# Designing an antibody Fv against a Lysinibacillus DUF2187 domain-containing protein

Target sequence: MLGNLPPMKFNLGEKVRFTFNGHELVGIVKIADFGGSFEHDYHSYDIFAEDGCFYKHIPEEACRTAE

Starting Fv: VH: QITLKESGPTLVKPTQTLTLTCTFSGFSISTEGVILSWIRQPPGKALEWLALIFSDDDILNNPSLKSRLTVTKDTSKNQVVLTMTNMDPVDTATYYCARDQGGLHFDYWGQGTLVTVSS VL: DIQMTQSPSSLSTSVGDRVTITCRASQGVLNRVAWYQQKPGKAPKLLIYEASSLESGVASRFSGSGSGTDFTFTISSLQPEDVATYFCQQAKKIPLTFGQGTKLEIK

Computed backbone of the complex, before any changes:
């Protein structure tokens, strides 16, 4: 099943809500890591958040549409 | 082979606008995750990050300089241009362009160009 | 802004010695620290990224460790060609910020 990952849910430039260390954050997707750059059987994202921080490798399941 | 090179004037007068061009080869700034930054180093001082441009054309500027900086790109020419308004002698520095592959650390740098701001 | 403070500011030691340089961030940066070497008149060269990952083509005598606020850069056995200024950089928060550098010399 590793070759049959679903389409990524979020696009570059999309505003998303995500969880990191128990805190909910909002940011913009800057890199979409298909299959975690081939390291995982799930997708991940690098997100520039409104707190001014860059968060790497946020799992797709931790993200949702901000609006 | 990845290379970057900064070009532009080496001497500007106070209040003038500086325009620097980074010409690069061996990669595309349209490739997902690729970032190009401008960074300067005053003589004998620490490096100061100025601005970056993402592959999707989004730009982040150092807040301390935000109103003075403009970054543009020409993908067909493999160029990124920095414009900095209202130059002052404290802006005298070596200016670098540098590549980043999404980690916000810089794996390739240009040789740098010294810009002196003096009457 | 996150301030990066290096120690020591300069160091003079002998070929073959172990060199340790530290960097402290004013707030937590996870593992998001890079280390650079800069020789006079040259651009910085990336050595270490993400606190401990060695950049491709960089000698294995260079290493890094740490997380949060306290980071260490080590040269296991100093070579003559390692004479340079070394500095850290945090990569977590805009604006990206650099340490003031440590000048390394051979006595």
């Amino acid at each position: 099943m590793l070759g049959n990952l679903p389409p990524m849910k979020f696009n570059l430039g999309e505003k998303v809500r995500f969880t990191f260390n128990g805190h909910e954050l909002v940011g913009i997707v800057k890199i979409a890591d298909f299959g975690g750059s081939f390291e995982h059987d799930y997708h991940s994202y690098d997100i520039f958040a409104e707190d001014g921080c860059f968060y790497k490798h946020i799992p797709e399941e931790a993200c949702r549409t901000a609006e | 082979q990845i290379t970057l090179k900064e070009s532009g004037p080496t001497l500007v007068k106070p209040t003038q606008t500086l325009t620097l061009t980074c010409t690069f080869s061996g990669f595309s700034i349209s490739t997902e995750g690729v970032i190009l930054s401008w960074i300067r180093q005053p003589p004998g001082k620490a490096l100061e990050w100025l601005a970056l441009i993402f592959s999707d054309d989004d730009i982040l500027n150092n807040p301390s300089l935000k109103s003075r900086l403009t970054v543009t790109k020409d993908t067909s020419k493999n160029q990124v241009v920095l414009t900095m308004t209202n130059m002052d002698p404290v802006d005298t520095a070596t200016y670098y362009c540098a590549r980043d592959q999404g980690g916000l650390h810089f794996d390739y740098w240009g040789q740098g160009t010294l810009v002196t701001v003096s009457s | 802004d996150i301030q990066m403070t290096q120690s020591p500011s300069s160091l003079s030691t002998s070929v073959g010695d172990r060199v340790t340089i530290t960097c402290r961030a004013s707030q937590g940066v996870l593992n998001r620290v890079a280390w650079y070497q800069q020789k006079p008149g040259k651009a910085p060269k990336l050595l270490i990224y993400e606190a401990s990952s060695l950049e491709s083509g960089v000698a294995s005598r260079f290493s890094g460790s740490g997380s949060g606020t306290d980071f260490t850069f080590t040269i296991s056995s100093l070579q003559p060609e390692d004479v340079a200024t070394y500095f850290c950089q945090q990569a977590k928060k805009i604006p990206l910020t650099f340490g003031q550098g440590t000048k390394l010399e051979i006595k």

The site on this DUF2187 domain-containing protein lies mostly on strands. It combines hydrophobic side chains, including Ile28, Ile31, Phe48 and Phe54, with the positively charged Lys30 and Lys56. Binder residues are marked VH or VL, and numbering runs sequentially along each chain.

In the starting design, VH Phe54, Asp56 and Asp58 of CDR-H2 gather around target Lys30, while VH Gly102 and VL Arg32 meet target Lys56. VH Leu60 and VL Ile94 cover target Phe48, VH Leu104 rests on target Phe54, and CDR-L3 makes backbone hydrogen bonds with target Gly52 and Phe54.

All structures and binding effects described here are computed predictions, not laboratory measurements. Each mutant is built on and compared with the working design, the best one so far.

## 1. VH G33I and VH F54E

With VH G33I and F54E, the Fv is predicted to bind far more weakly than the starting design. VH Gly33 only grazes target Ile31, whereas VH Phe54 lies against target Lys30. The mutant cannot be placed reliably on the target, so crowding by isoleucine and loss of the aromatic ring are only possible explanations.

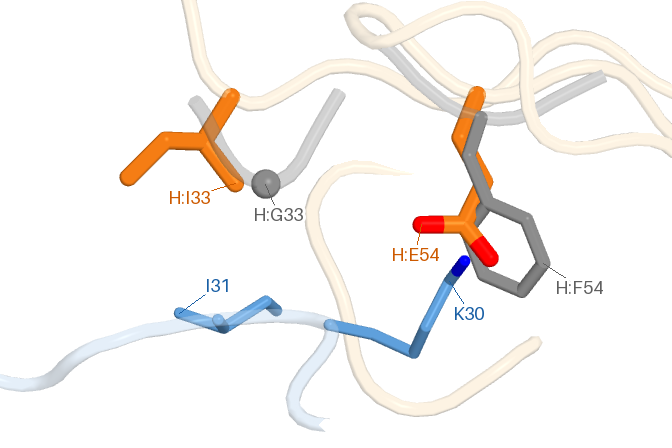
VH F54E and G33I overlaid on the earlier design's pose, with old side chains in gray, new ones in orange, and target Lys30 and Ile31 in blue. Each close-up shows one of several predicted models, with close polar atoms joined by dashes; the description keeps to bonds found in a majority of the models.

## 2. VH L60I and VL I94V

Pairing VH L60I with VL I94V is expected to help binding, and this mutant becomes the working design. Both positions stay against target Phe48. The valine keeps the backbone hydrogen bond to target Gly52 and now also packs against that residue. Elsewhere, VH Glu32 gains contact with target Ile31, and VH Phe54 with target Phe48. These modest changes in hydrophobic shape may let the loops settle closer, though neither replacement can be credited alone.

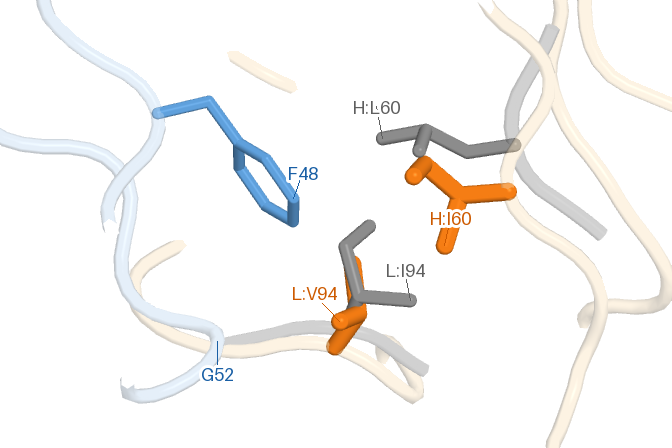
VL I94V and VH L60I beside target Phe48 and Gly52.

## 3. VH D58S and VL E50I

The mutant carrying VH D58S and VL E50I is expected to be a much weaker binder than the working design. VH Asp58 forms a salt bridge with target Lys30, and VL Glu50 sits just within reach of target Lys56. No dependable arrangement emerges for the mutant, but removing negative charge near both lysines plausibly reduces attraction to the site.

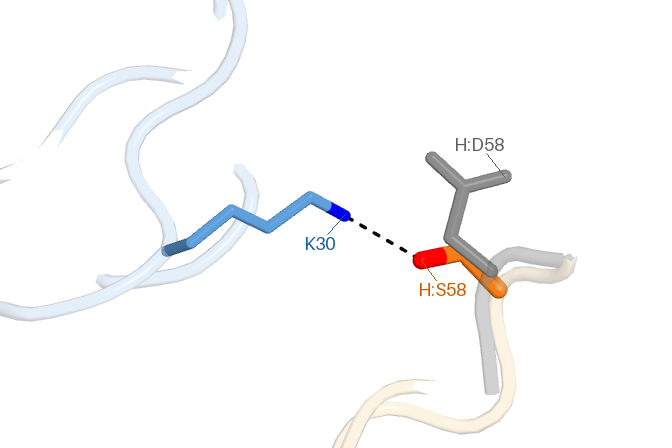
VH D58S next to target Lys30.

## 4. VH I60D and VL R32D

Together, VH I60D and VL R32D are predicted to diminish binding and are not kept. VL Asp32 trades the arginine's hydrogen bond to the target Phe54 backbone for a salt bridge with target Lys56. VL Lys92 gains a hydrogen bond to that backbone, and the CDR-H3 backbone bond to target Lys56 shifts from VH Gly102 to Gly103. VH Asp60 still meets target Phe48, but now puts a carboxylate against a nonpolar ring. The cost of stripping water from that charge may outweigh the new salt bridge.

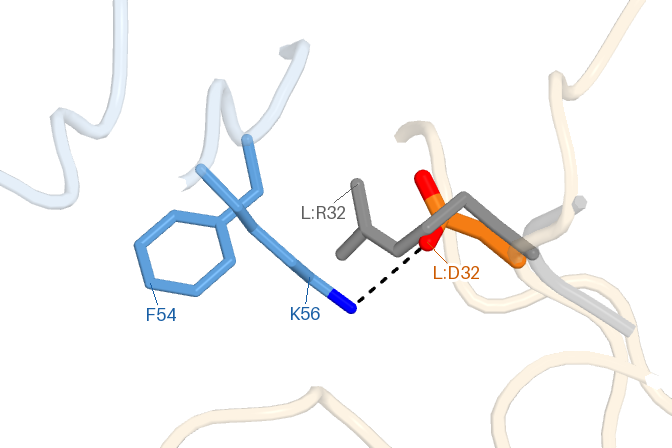
VL R32D with target Phe54 and Lys56.

## 5. VH D56E, VH D58N and VH G102E

Combining VH D56E, D58N and G102E is expected to hurt binding badly. VH Glu56 preserves the salt bridge to target Lys30 and reaches target Gly13, but the neutral VH Asn58 loses its bridge and only brushes target Ile28 and Lys30. VH Glu102 contacts target Ile31 and lacks the glycine's backbone hydrogen bond to target Lys56. The added contacts apparently fail to repay the lost polar ones.

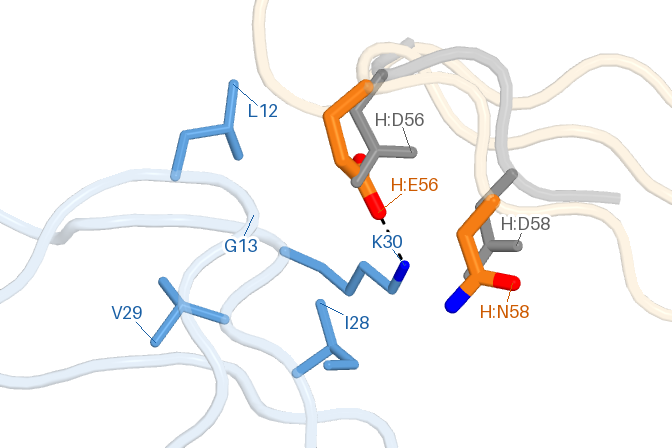
VH D56E and D58N near target Gly13, Ile28 and Lys30.

## 6. VH F54W and VL K93H

Predicted binding falls steeply with VH F54W and VL K93H. In the working design, VH Phe54 touches target Lys30 and Phe48, and VL Lys93 lies along target Cys53. Tryptophan may be too bulky for its space, or histidine a poor substitute for the flexible lysine chain. The modelled complex is too uncertain to distinguish these ideas.

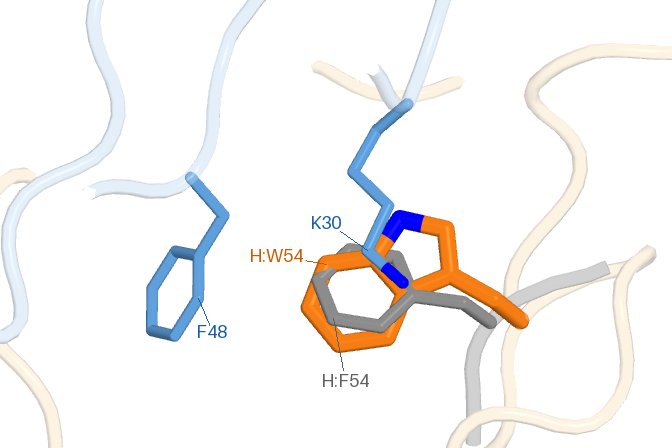
VH F54W alongside target Lys30 and Phe48.

## 7. VH E32R and VL L30Y

An Fv with VH E32R and VL L30Y is predicted to bind much more weakly. VH Glu32 nestles against target Leu12 and Ile31 and hydrogen-bonds to the target Ala32 backbone, while VL Leu30 makes only glancing contact with target Phe20. The new contacts are unresolved. An arginine side chain cannot accept a hydrogen bond as glutamate does, which may contribute.

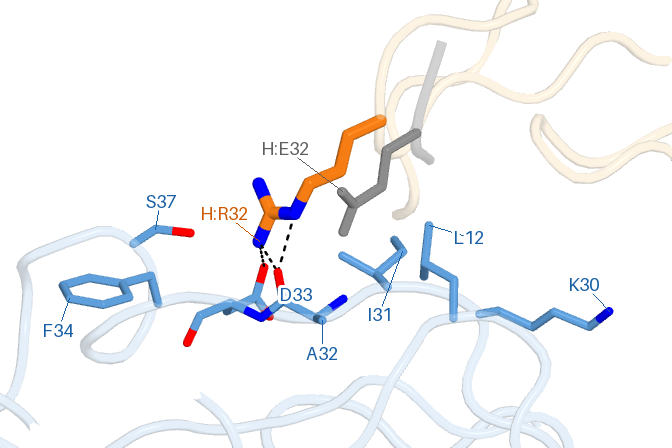
VH E32R among target residues including Leu12, Ile31, Ala32 and Asp33.

## 8. VH E32L and VH D56Q

The replacements VH E32L and D56Q are predicted to diminish binding greatly. Leucine has no side-chain group to continue the hydrogen bond from VH Glu32 to target Ala32, and glutamine lacks the charge that pairs VH Asp56 with target Lys30. Either loss could matter, although the mutant yields no trustworthy structure to check.

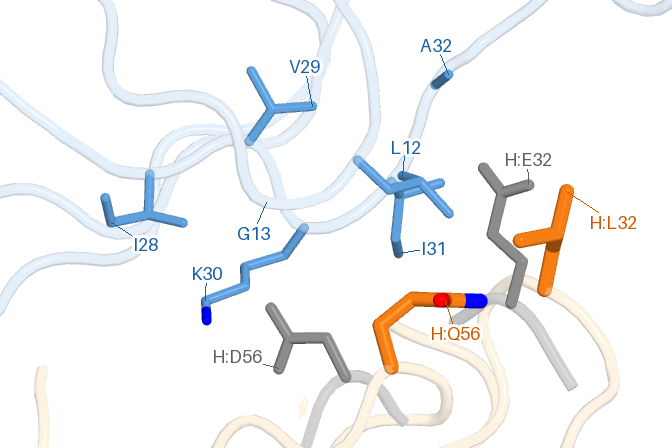
VH E32L and D56Q near target Leu12, Lys30, Ile31 and Ala32.

## 9. VH E32Y, VH F54D and VL K93I

With VH E32Y, VH F54D and VL K93I, the design is expected to be a far weaker binder. The original residues meet the target around Ala32, at Lys30 and Phe48, and at Cys53, respectively. Aspartate might attract the lysine, but it gives up the ring's broad packing surface. With three replacements and no settled binding mode, the cause remains open.

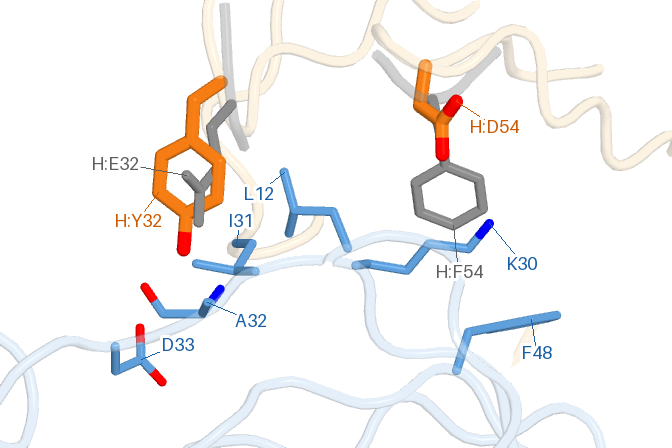
VH E32Y and F54D laid onto the earlier pose, near target Leu12, Lys30, Ala32 and Phe48.

## 10. VL R32V and VL K92Y

Introducing VL R32V and K92Y is expected to hurt binding severely. VL Arg32 leans on target Lys56 and hydrogen-bonds to the target Phe54 backbone, roles that a short, nonpolar valine is unlikely to fill. VL Lys92 bonds to target Phe54 through its main chain, which tyrosine could in principle preserve, though its ring may crowd the loop. The mutant's own contacts cannot be assigned.

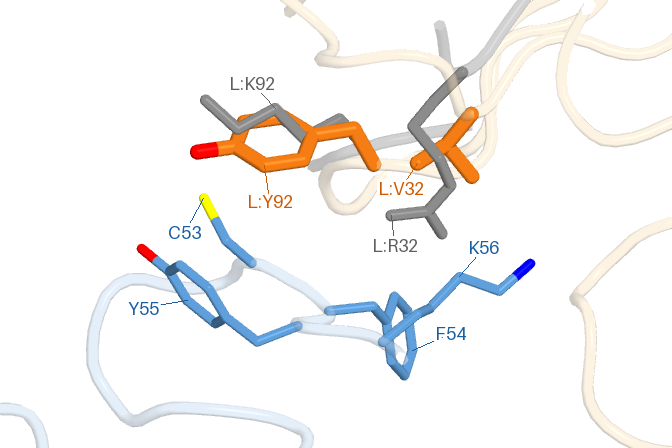
VL K92Y and R32V facing target Cys53, Phe54, Tyr55 and Lys56.

## 11. VH F54G and VH L104F

Much weaker binding is predicted for VH F54G with L104F. Glycine removes the ring that meets target Lys30 and Phe48, and phenylalanine adds bulk where VH Leu104 already fits against target Phe54. A cavity in one place and crowding in the other are plausible, but the mutant's position on the target is uncertain.

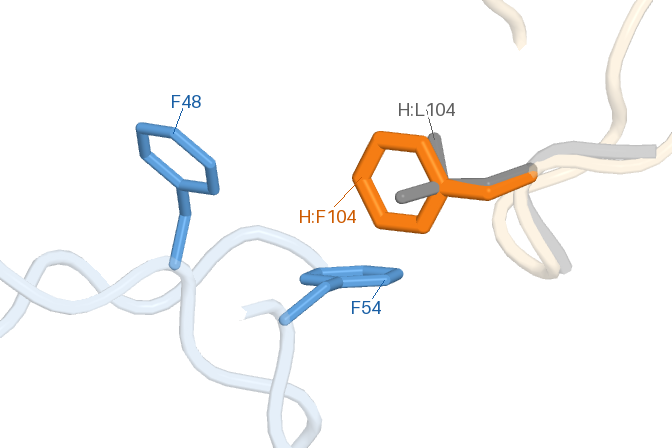
VH L104F superimposed on the earlier pose, with target Phe48 and Phe54.

## 12. VH F54Y and VL K93N

VH F54Y plus VL K93N is predicted to diminish binding sharply. Tyrosine adds only a hydroxyl to the ring beside target Lys30 and Phe48, while asparagine shortens the side chain lying on target Cys53. No reliable complex is obtained. The hydroxyl may be poorly accommodated, or the lysine may matter more than its modest contact suggests.

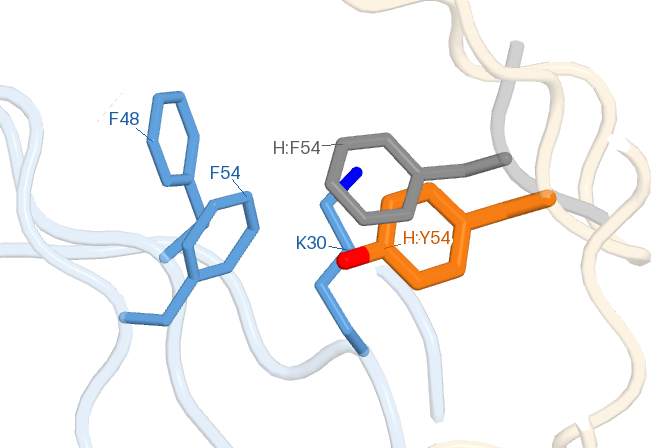
VH F54Y with target Lys30, Phe48 and Phe54.

## 13. VH E32L and VL K93S

The combination of VH E32L and VL K93S is expected to be a much weaker binder. Leucine again removes the carboxylate near the target Ala32 backbone, and serine offers little surface to target Cys53. Their actual placement is unclear. A second poor result with VH Leu32 suggests that glutamate matters there, though a partner replacement confounds each case.

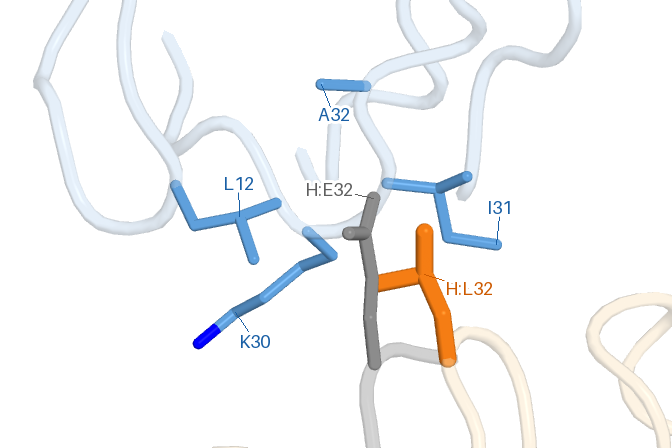
VH E32L beside target Leu12, Lys30, Ile31 and Ala32.

## 14. VH E32D, VH F54E and VL R32F

Taken together, VH E32D, VH F54E and VL R32F are expected to hurt binding greatly. Aspartate keeps the charge of VH Glu32 but may fall short of target Ala32. VH Glu54 removes the ring next to target Phe48, and VL Phe32 cannot reproduce the arginine's hydrogen bond to target Phe54. These readings rest on the old contacts, since the new ones are undetermined.

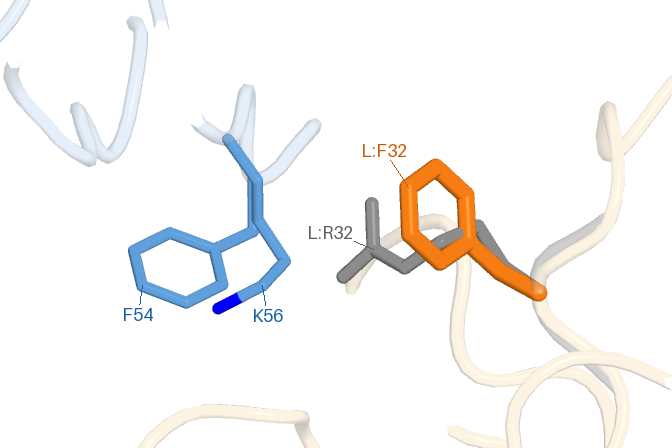
VL R32F overlaid on the earlier pose, next to target Phe54 and Lys56.

## 15. VH D56Y, VH D58E and VH G103D

The mutant with VH D56Y, D58E and G103D is predicted to bind far more weakly. Of the aspartates that pair with target Lys30, one loses its charge and the other is lengthened. VH Gly103 only skims target Lys56, and an aspartate there might offer attraction at the price of loop flexibility. Without a credible modelled complex, these effects cannot be separated.

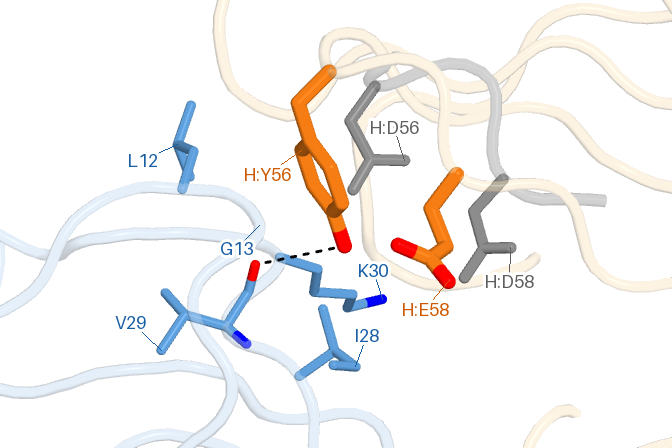
VH D56Y and D58E near target Gly13, Ile28 and Lys30.

## 16. VL R32E and VL K92L

With VL R32E and K92L, the Fv is predicted to bind more tightly, and both replacements join the working design. VL Glu32 gives up the hydrogen bond to the target Phe54 backbone but forms a salt bridge with target Lys56, where the arginine placed like charges together. VL Leu92 keeps the main-chain bond to target Phe54 and adds contact with target Cys53. VL Leu30 now rests on target Phe20, and the backbone bond to target Lys56 passes from VH Gly102 to Gly103.

An acid at VL 32 also makes this bridge in mutant 4. That points toward VH I60D as the liability there, although the acids differ in length and neither is tested alone.

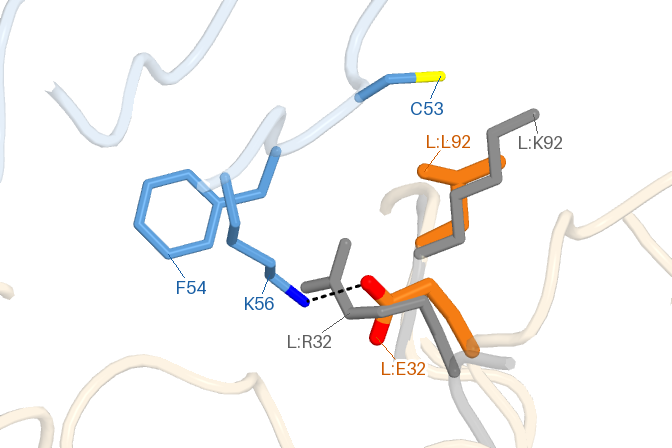
VL K92L and R32E with target Cys53, Phe54 and Lys56.

## 17. VH D58M, VH D100S and VH Q101D

The set VH D58M, D100S and Q101D is predicted to boost binding and is carried forward. VH Met58 exchanges the salt bridge to target Lys30 for packing across target Ile28, Lys30 and Phe48. A long, flexible, nonpolar chain may cover this patch in a way that serine, asparagine and glutamate cannot.

Neither VH Ser100 nor VH Asp101 contacts the target consistently, and of their predecessors only VH Gln101 brushes it, at Ile31. Indirect effects remain possible, since VL Glu50 gains a salt bridge to target Lys56 as VH Gly103 loses its bond to that residue. The methionine therefore cannot take sole credit.

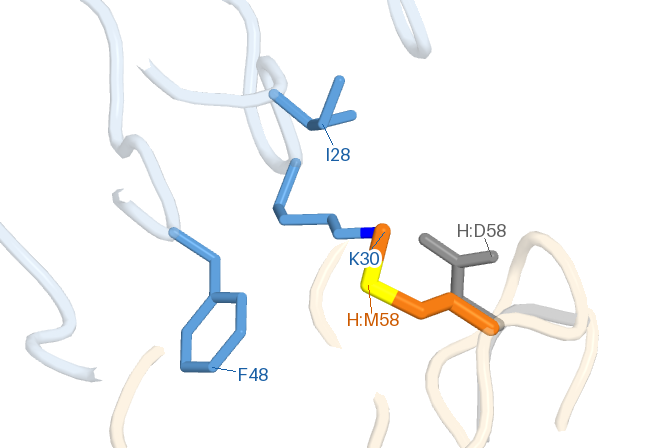
VH D58M beside target Ile28, Lys30 and Phe48.

## 18. VH L104Q, VL E50L and VL V94F

Adding VH L104Q, VL E50L and VL V94F is expected to give a far weaker binder, so the working design stands. Glutamine brings a polar group to the contact with target Phe54, and leucine removes the salt bridge from VL Glu50 to target Lys56. Phenylalanine may overfill the valine's space by target Phe48 and Gly52. Any of these could contribute, and the prediction leaves the mutant's placement in doubt.

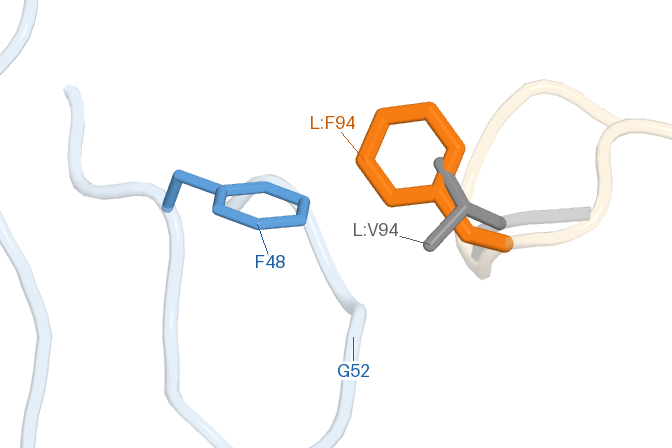
VL V94F laid onto the earlier pose, with target Phe48 and Gly52.

## The final design

Mutant 17 is the best overall and is predicted to bind far more tightly than the starting Fv, with a confidently modelled interface. It carries VH D58M, L60I, D100S and Q101D, together with VL R32E, K92L and I94V.

Final Fv: VH: QITLKESGPTLVKPTQTLTLTCTFSGFSISTEGVILSWIRQPPGKALEWLALIFSDDMIINNPSLKSRLTVTKDTSKNQVVLTMTNMDPVDTATYYCARSDGGLHFDYWGQGTLVTVSS VL: DIQMTQSPSSLSTSVGDRVTITCRASQGVLNEVAWYQQKPGKAPKLLIYEASSLESGVASRFSGSGSGTDFTFTISSLQPEDVATYFCQQALKVPLTFGQGTKLEIK

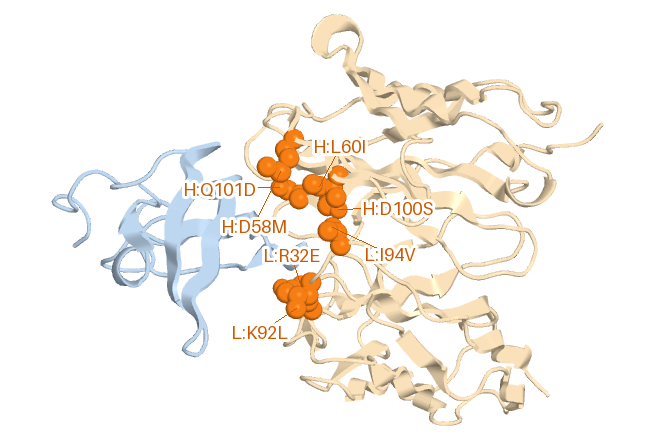
The whole final complex, with the target in pale blue, the binder in pale orange and side chains that differ from the start as orange spheres.

## What this target wants from a binder

The predictions favor closely fitted nonpolar side chains over the target's hydrophobic surface. VH Phe54, Met58 and Ile60 join VL Val94 around target Phe48, and VH Leu104 covers target Phe54. VL Leu92 and Lys93 lie against target Cys53, while the CDR-L3 backbone hydrogen-bonds to target Gly52 and Phe54.

Around that core they favor acids: VH Asp56 for target Lys30, VL Glu32 and Glu50 for target Lys56, and VH Glu32 for the target Ala32 backbone. At VH 58, broad hydrophobic contact appears able to stand in for a salt bridge.

Predicted binding is poorer in designs that put polar groups at VH 60 or 104, or aromatic rings at VH 104, VL 92 or VL 94. Every mutant that alters VH Glu32, Phe54 or Asp56, or VL Lys93, also fares much worse. Because all replacements come in combinations, these preferences are inferences for any single position.